User: A proline flanked by methionine and alanine sits in a loop of the ribonuclease P protein component from Synechococcus sp., facing an antibody Fv.

The target sequence: MLPAPYRLRDRRAFQALYQAGQRRSGAGLILLFQPMPAGCEGIPSQVGLVIGKKVSKSAVKRNRLRRRLREILRPLCPNLKPGYRLLLISKPNLLTYKWPELQAEVHRLLQKADLLVSPSPDPEPS

The starting Fv: VH: QVQLVQSGAEVKKPGASVKVSCKASGYTFTYSAIHWVRQAPGQGLEWMGYIDTRHGTPKYAQNFQDRVTMTRDTSISTAYMELSRLRSDDTAVYYCARLELSDSDEIRIYWGQGTTVTVSS VL: DIVMSQSPSSLSASVGDRVTITCKSSQSLFDSPFKEYVLAWYQQKPGKSPKLLIYWASRLQSGVPDRFSGSGSGTDFTLTISSLQPEDFATYYCQQLDMGHTFGQGTKLEIK

How do they meet?

Advisor: That proline, target P37, faces the light chain (LC), and the loop runs on through E41 and I43 against the heavy chain (HC). Every structure and effect on binding here comes from computation rather than experiment. Numbering is sequential along each chain, not by an antibody scheme.

User: The first round changes HC Y to F at position 50 and LC L to D at position 97. The tyrosine rests against target E41, and the leucine shares a backbone hydrogen bond with target G39. Is affinity likely to rise or fall?

Advisor: Likely to fall, so the start remains the working design. No reliable pose emerges. Losing the hydroxyl or placing a charge beside the loop could be responsible.

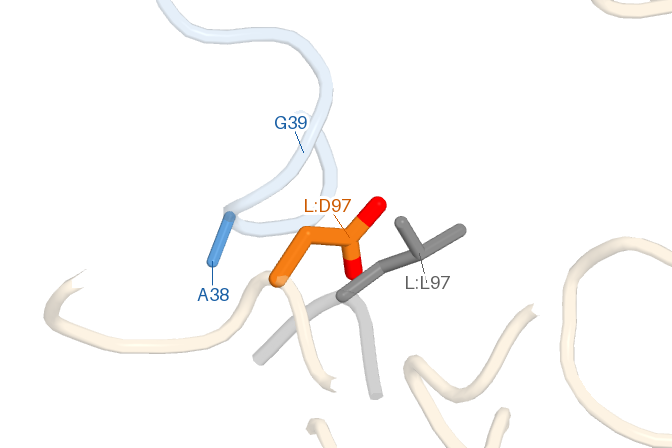
LC L to D at position 97 near target A38 and G39, with the old side chain gray, the new one orange and target residues blue. Each close-up shows one of several predicted models, with close polar atoms joined by dashes; the description keeps to bonds found in a majority of the models.

User: Next come HC S to Y at position 32 and L to V at position 101. The serine grazes target G42 and P44, while the leucine lies against target C40 and I43. How does this rank?

Advisor: Below the working design in predicted binding, with no dependable pose. Valine may fall short of the loop, or tyrosine may crowd it.

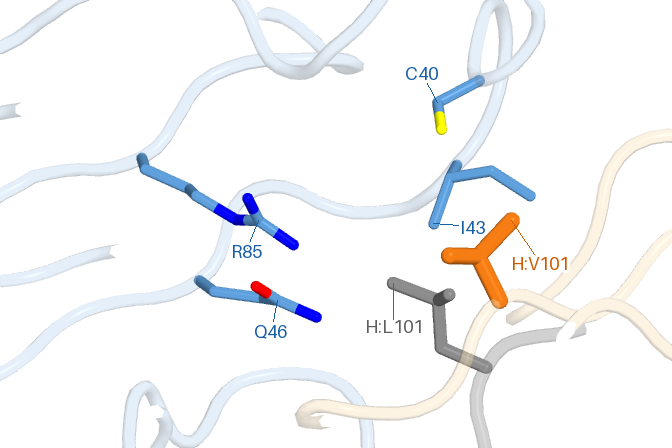
HC L to V at position 101, with target C40, I43, Q46 and R85.

User: Take HC H to Y at position 55. The histidine contacts target P82 and V117, hydrogen-bonds to the target P78 backbone, and makes a backbone hydrogen bond with target S120. Verdict?

Advisor: Predicted to be detrimental. Its placement is uncertain, but the longer tyrosine probably cannot reproduce the histidine's hydrogen-bond geometry.

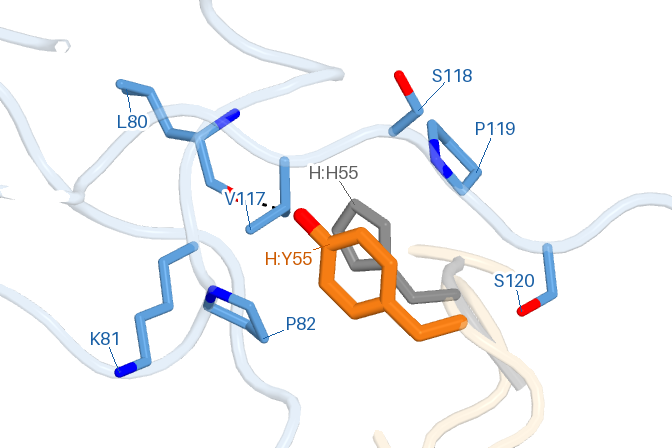
HC H to Y at position 55, with target P82, V117 and S120.

User: Consider LC P to V at position 33 and K to G at position 35. The proline brushes target A16 and Q34, and the lysine has no lasting contact. Gain or loss?

Advisor: An expected loss of affinity, without a trustworthy pose. Removing proline and adding glycine both free the backbone, which may loosen CDR-L1.

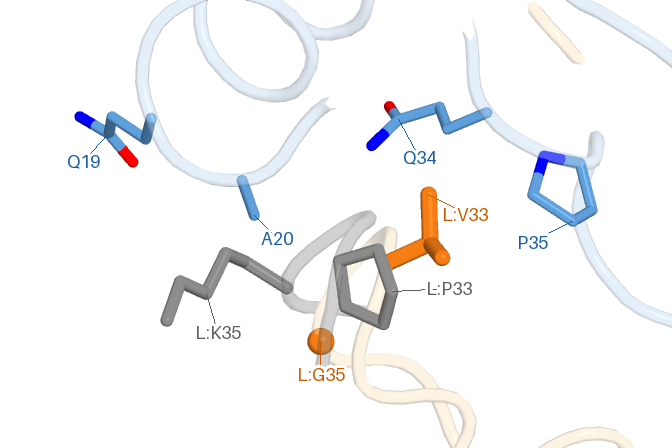
LC P to V at position 33 and K to G at position 35, with target Q19, A20, Q34 and P35.

User: Where does LC D to E at position 31 rank? The aspartate only just reaches target P37 and A38.

Advisor: Below the working design, as modelled. The geometry is unresolved, though extending a negative charge toward two nonpolar residues seems a poor match.

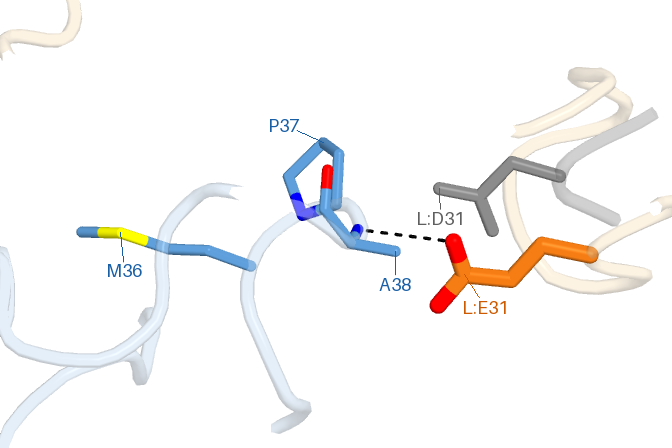
LC D to E at position 31, with target M36, P37 and A38.

User: And the verdict on LC D to Y at position 31, replacing that same aspartate?

Advisor: Predicted to be beneficial, and this becomes the working design. Tyrosine lies against target M36 and P37 and hydrogen-bonds to the target P35 backbone. Elsewhere, HC Y50 gains a hydrogen bond and HC K59 a salt bridge to target E41, LC P33 meets target Q34, and HC T74 lets go of target D122. The ring probably suits the nonpolar surface while its hydroxyl reaches exposed backbone.

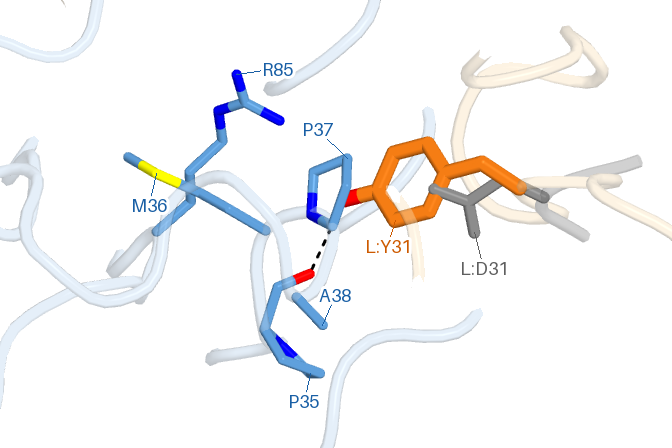
LC D to Y at position 31, with target P35, M36 and P37.

User: HC K to D at position 59 replaces the lysine now paired with target E41. Is affinity likely to change?

Advisor: Likely to drop sharply. No clear pose results, but reversing the charge would plausibly turn attraction to that glutamate into repulsion.

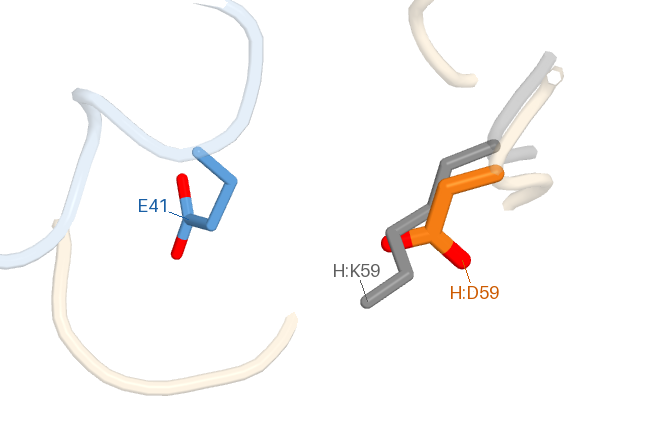
HC K to D at position 59, with target E41.

User: Now rank HC Y to M at position 31 with L to I at position 101. This tyrosine covers target P5 and Y6, and the leucine meets target I43.

Advisor: Far below the working design in computed binding, with no settled arrangement. The cost could come from losing a flat ring against the helix, from branching closer to the CDR-H3 backbone, or both.

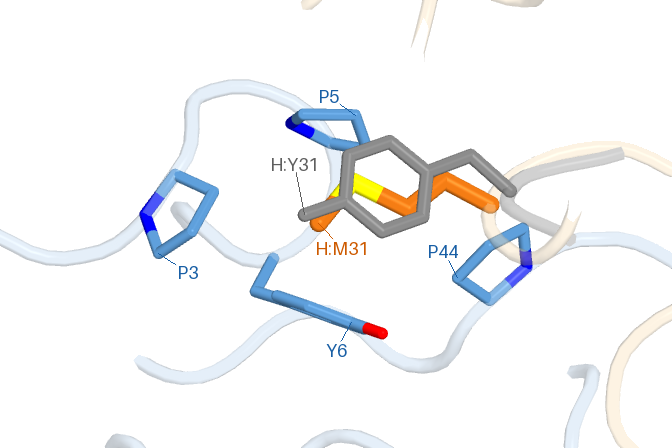
HC Y to M at position 31, with target P3, P5, Y6 and P44.

User: This round pairs HC Y to D at position 50 with LC Y to W at position 31. The HC tyrosine touches and hydrogen-bonds to target E41, and the LC tyrosine holds target P35 through P37. Verdict?

Advisor: Strongly detrimental in the prediction, which cannot place the Fv reliably. Aspartate may repel target E41, and tryptophan is bulkier and lacks the hydroxyl. Neither can be blamed alone.

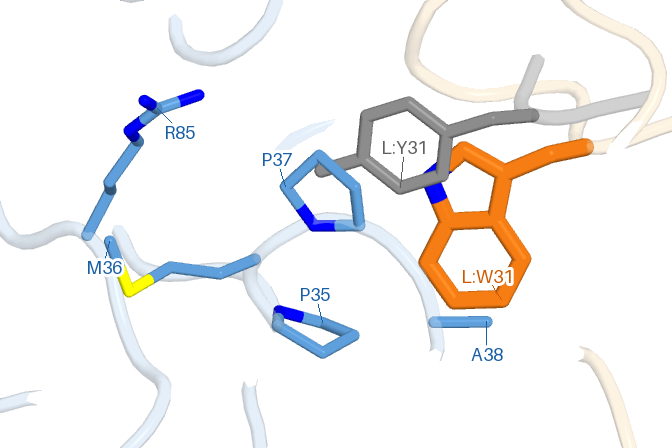
LC Y to W at position 31, with target P35, M36 and P37.

User: LC M to I at position 99 alters a residue that skims target A38. Does affinity go up or down?

Advisor: Likely neither; predicted affinity roughly holds, and the working design keeps methionine. Isoleucine makes the same glancing contact, suggesting that neither side chain contributes much.

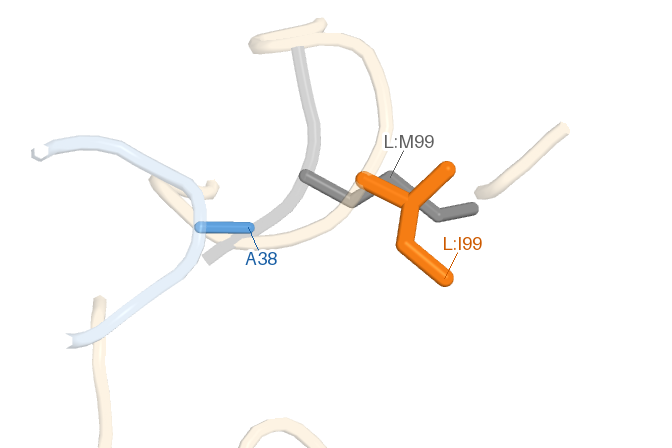
LC M to I at position 99, with target A38.

User: How do LC V to L at position 38 and L to Y at position 97 rank together? The valine sits against target P37, and the leucine's backbone bonds to target G39.

Advisor: About level in modelled binding, so neither is kept. Both contacts persist, while LC P33 loses target Q34 and LC W56 loses target P37. The bond to target G39 probably survives because it uses only backbone atoms.

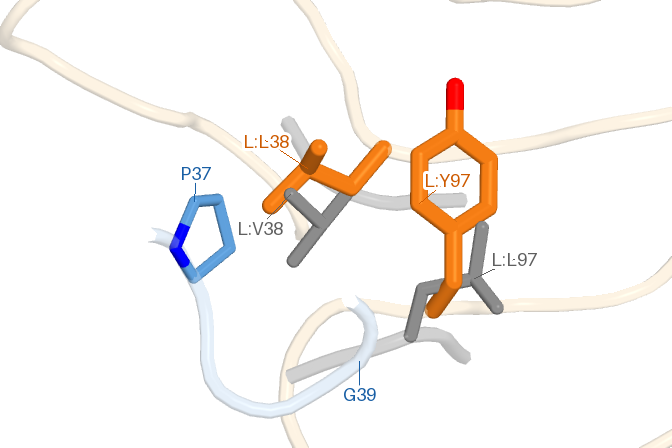
LC L to Y at position 97 and V to L at position 38, with target P37 and G39.

User: What is the verdict on HC D to W at position 103? The aspartate lies against target R9 and forms a salt bridge with it.

Advisor: Computed to be detrimental, with no firm pose. Tryptophan can stack on arginine, but here that apparently does not replace the charge pair.

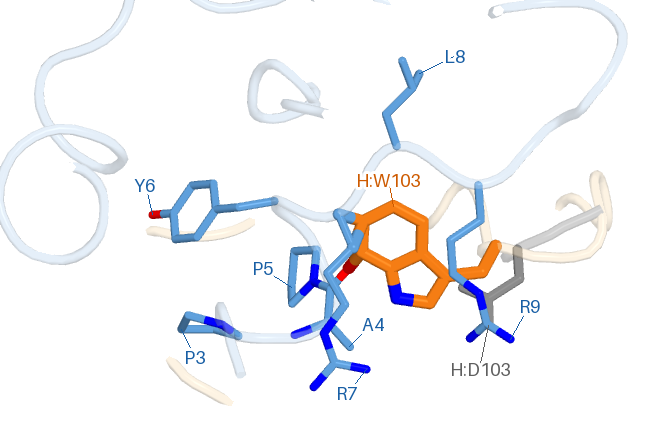
HC D to W at position 103, with target P5, Y6, R7 and R9.

User: Assess LC P to L at position 33, where the proline rests on target Q34.

Advisor: A large loss of affinity is expected, and the new contacts cannot be assigned. Both rounds replacing this proline fare poorly, consistent with its ring shaping CDR-L1.

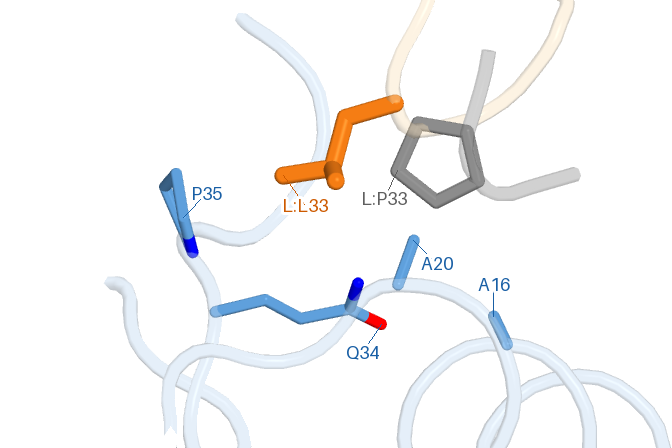
LC P to L at position 33, with target A16, A20, Q34 and P35.

User: Rank HC R to F at position 54 with LC M to L at position 99. The arginine leans on target P78, and the methionine hardly reaches target A38.

Advisor: Far below the working design in predicted binding, without a credible pose. Since LC position 99 tolerates isoleucine, suspicion falls on losing the flexible, charged arginine, though that mutation is not isolated.

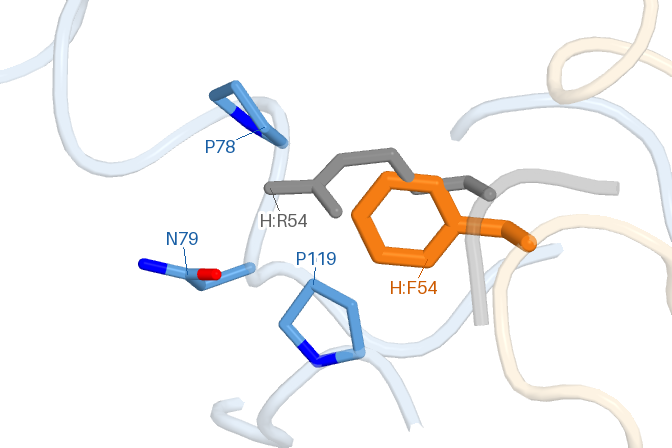
HC R to F at position 54, with target P78, N79 and P119.

User: Next are LC V to A at position 38 and D to L at position 98. The valine contacts target P37, and the aspartate grazes target A38 and G39. Verdict?

Advisor: Predicted to be strongly beneficial, and both join the working design. Yet the new alanine only brushes target A38, and the leucine has no stable contact.

The pose shifts. HC L101 reaches target P37, while LC Y31 gains target A38 and moves its hydrogen bond from the backbone of target P35 to that of M36. Target E41 loses its hydrogen bond to HC Y50 and its salt bridge to HC K59. Less bulk, less charge or both may let the target loop seat better.

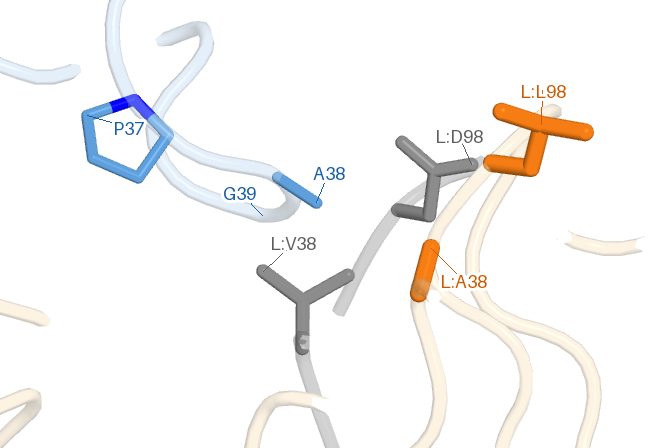
LC D to L at position 98 and V to A at position 38, with target P37, A38 and G39.

User: LC Y to M at position 31 replaces the tyrosine now spanning target M36, P37 and A38. Gain or loss?

Advisor: A large predicted loss of affinity. Methionine keeps target P37 and A38 but neither touches nor hydrogen-bonds to target M36. HC L101, LC P33 and LC H101 also lose target P37, P35 and G39, respectively. Nonpolar contact alone seems insufficient here.

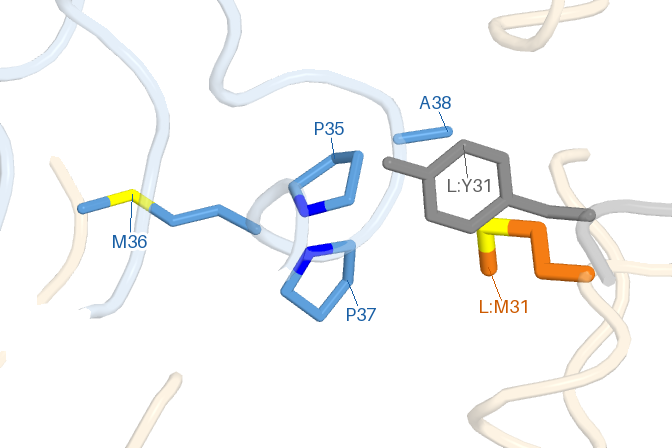
LC Y to M at position 31, with target P35, M36, P37 and A38.

User: How do HC D to E at position 52 and LC F to N at position 34 rank together? The aspartate skims target P82, and the phenylalanine covers target M36 and P37.

Advisor: Above the working design in predicted binding, and both are kept. Glutamate rests against target P82, and asparagine retains target P37. HC D103, D105 and I107 gain packing against target R9, D10 and C40, respectively. Glutamate's extra carbon may supply reach, or the smaller asparagine may let the Fv settle; their shares cannot be separated.

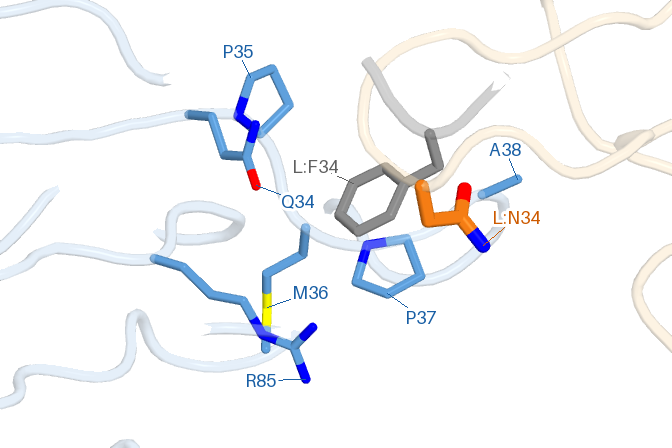
LC F to N at position 34, with target P35, M36, P37 and R85.

User: Which design is best overall?

Advisor: The one with HC D to E at position 52 and four LC mutations: D to Y at position 31, F to N at position 34, V to A at position 38 and D to L at position 98. Its predicted binding is far better than the start's, and its interface is modelled with confidence.

Its sequence: VH: QVQLVQSGAEVKKPGASVKVSCKASGYTFTYSAIHWVRQAPGQGLEWMGYIETRHGTPKYAQNFQDRVTMTRDTSISTAYMELSRLRSDDTAVYYCARLELSDSDEIRIYWGQGTTVTVSS VL: DIVMSQSPSSLSASVGDRVTITCKSSQSLFYSPNKEYALAWYQQKPGKSPKLLIYWASRLQSGVPDRFSGSGSGTDFTLTISSLQPEDFATYYCQQLLMGHTFGQGTKLEIK

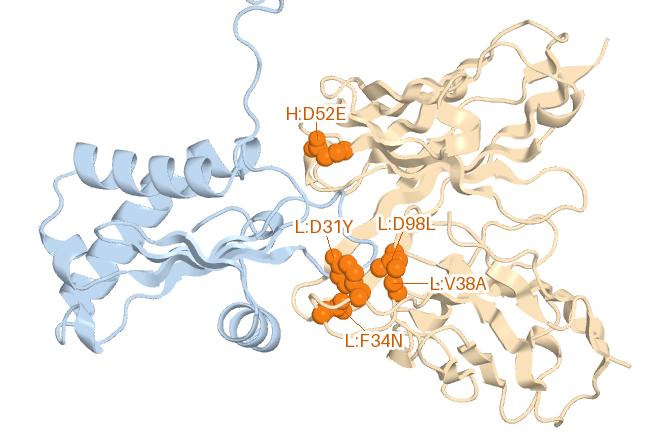
The whole final complex, with the target pale blue, the binder pale orange and side chains that differ from the start as orange spheres.

User: What does this target want from a binder?

Advisor: The predictions favor a close fit around the target stretch from P35 to I43. Tyrosine at LC 31 supplies both a ring and a hydrogen bond to the backbone, supported by proline at LC 33. Away from that stretch, they favor histidine at HC 55 for the target P78 backbone and aspartate at HC 103 for target R9.

Paired mutations give less specific support for a small residue at LC 38 with leucine at LC 98, and for glutamate at HC 52 with asparagine at LC 34. The same caution applies to keeping HC Y31, Y50, R54 and L101.

The predictions disfavor acidic residues at LC 31 or facing target E41, methionine in place of LC Y31, and larger aromatics at HC 55 or 103. They also suggest that seating the whole loop well can be worth giving up an individual salt bridge.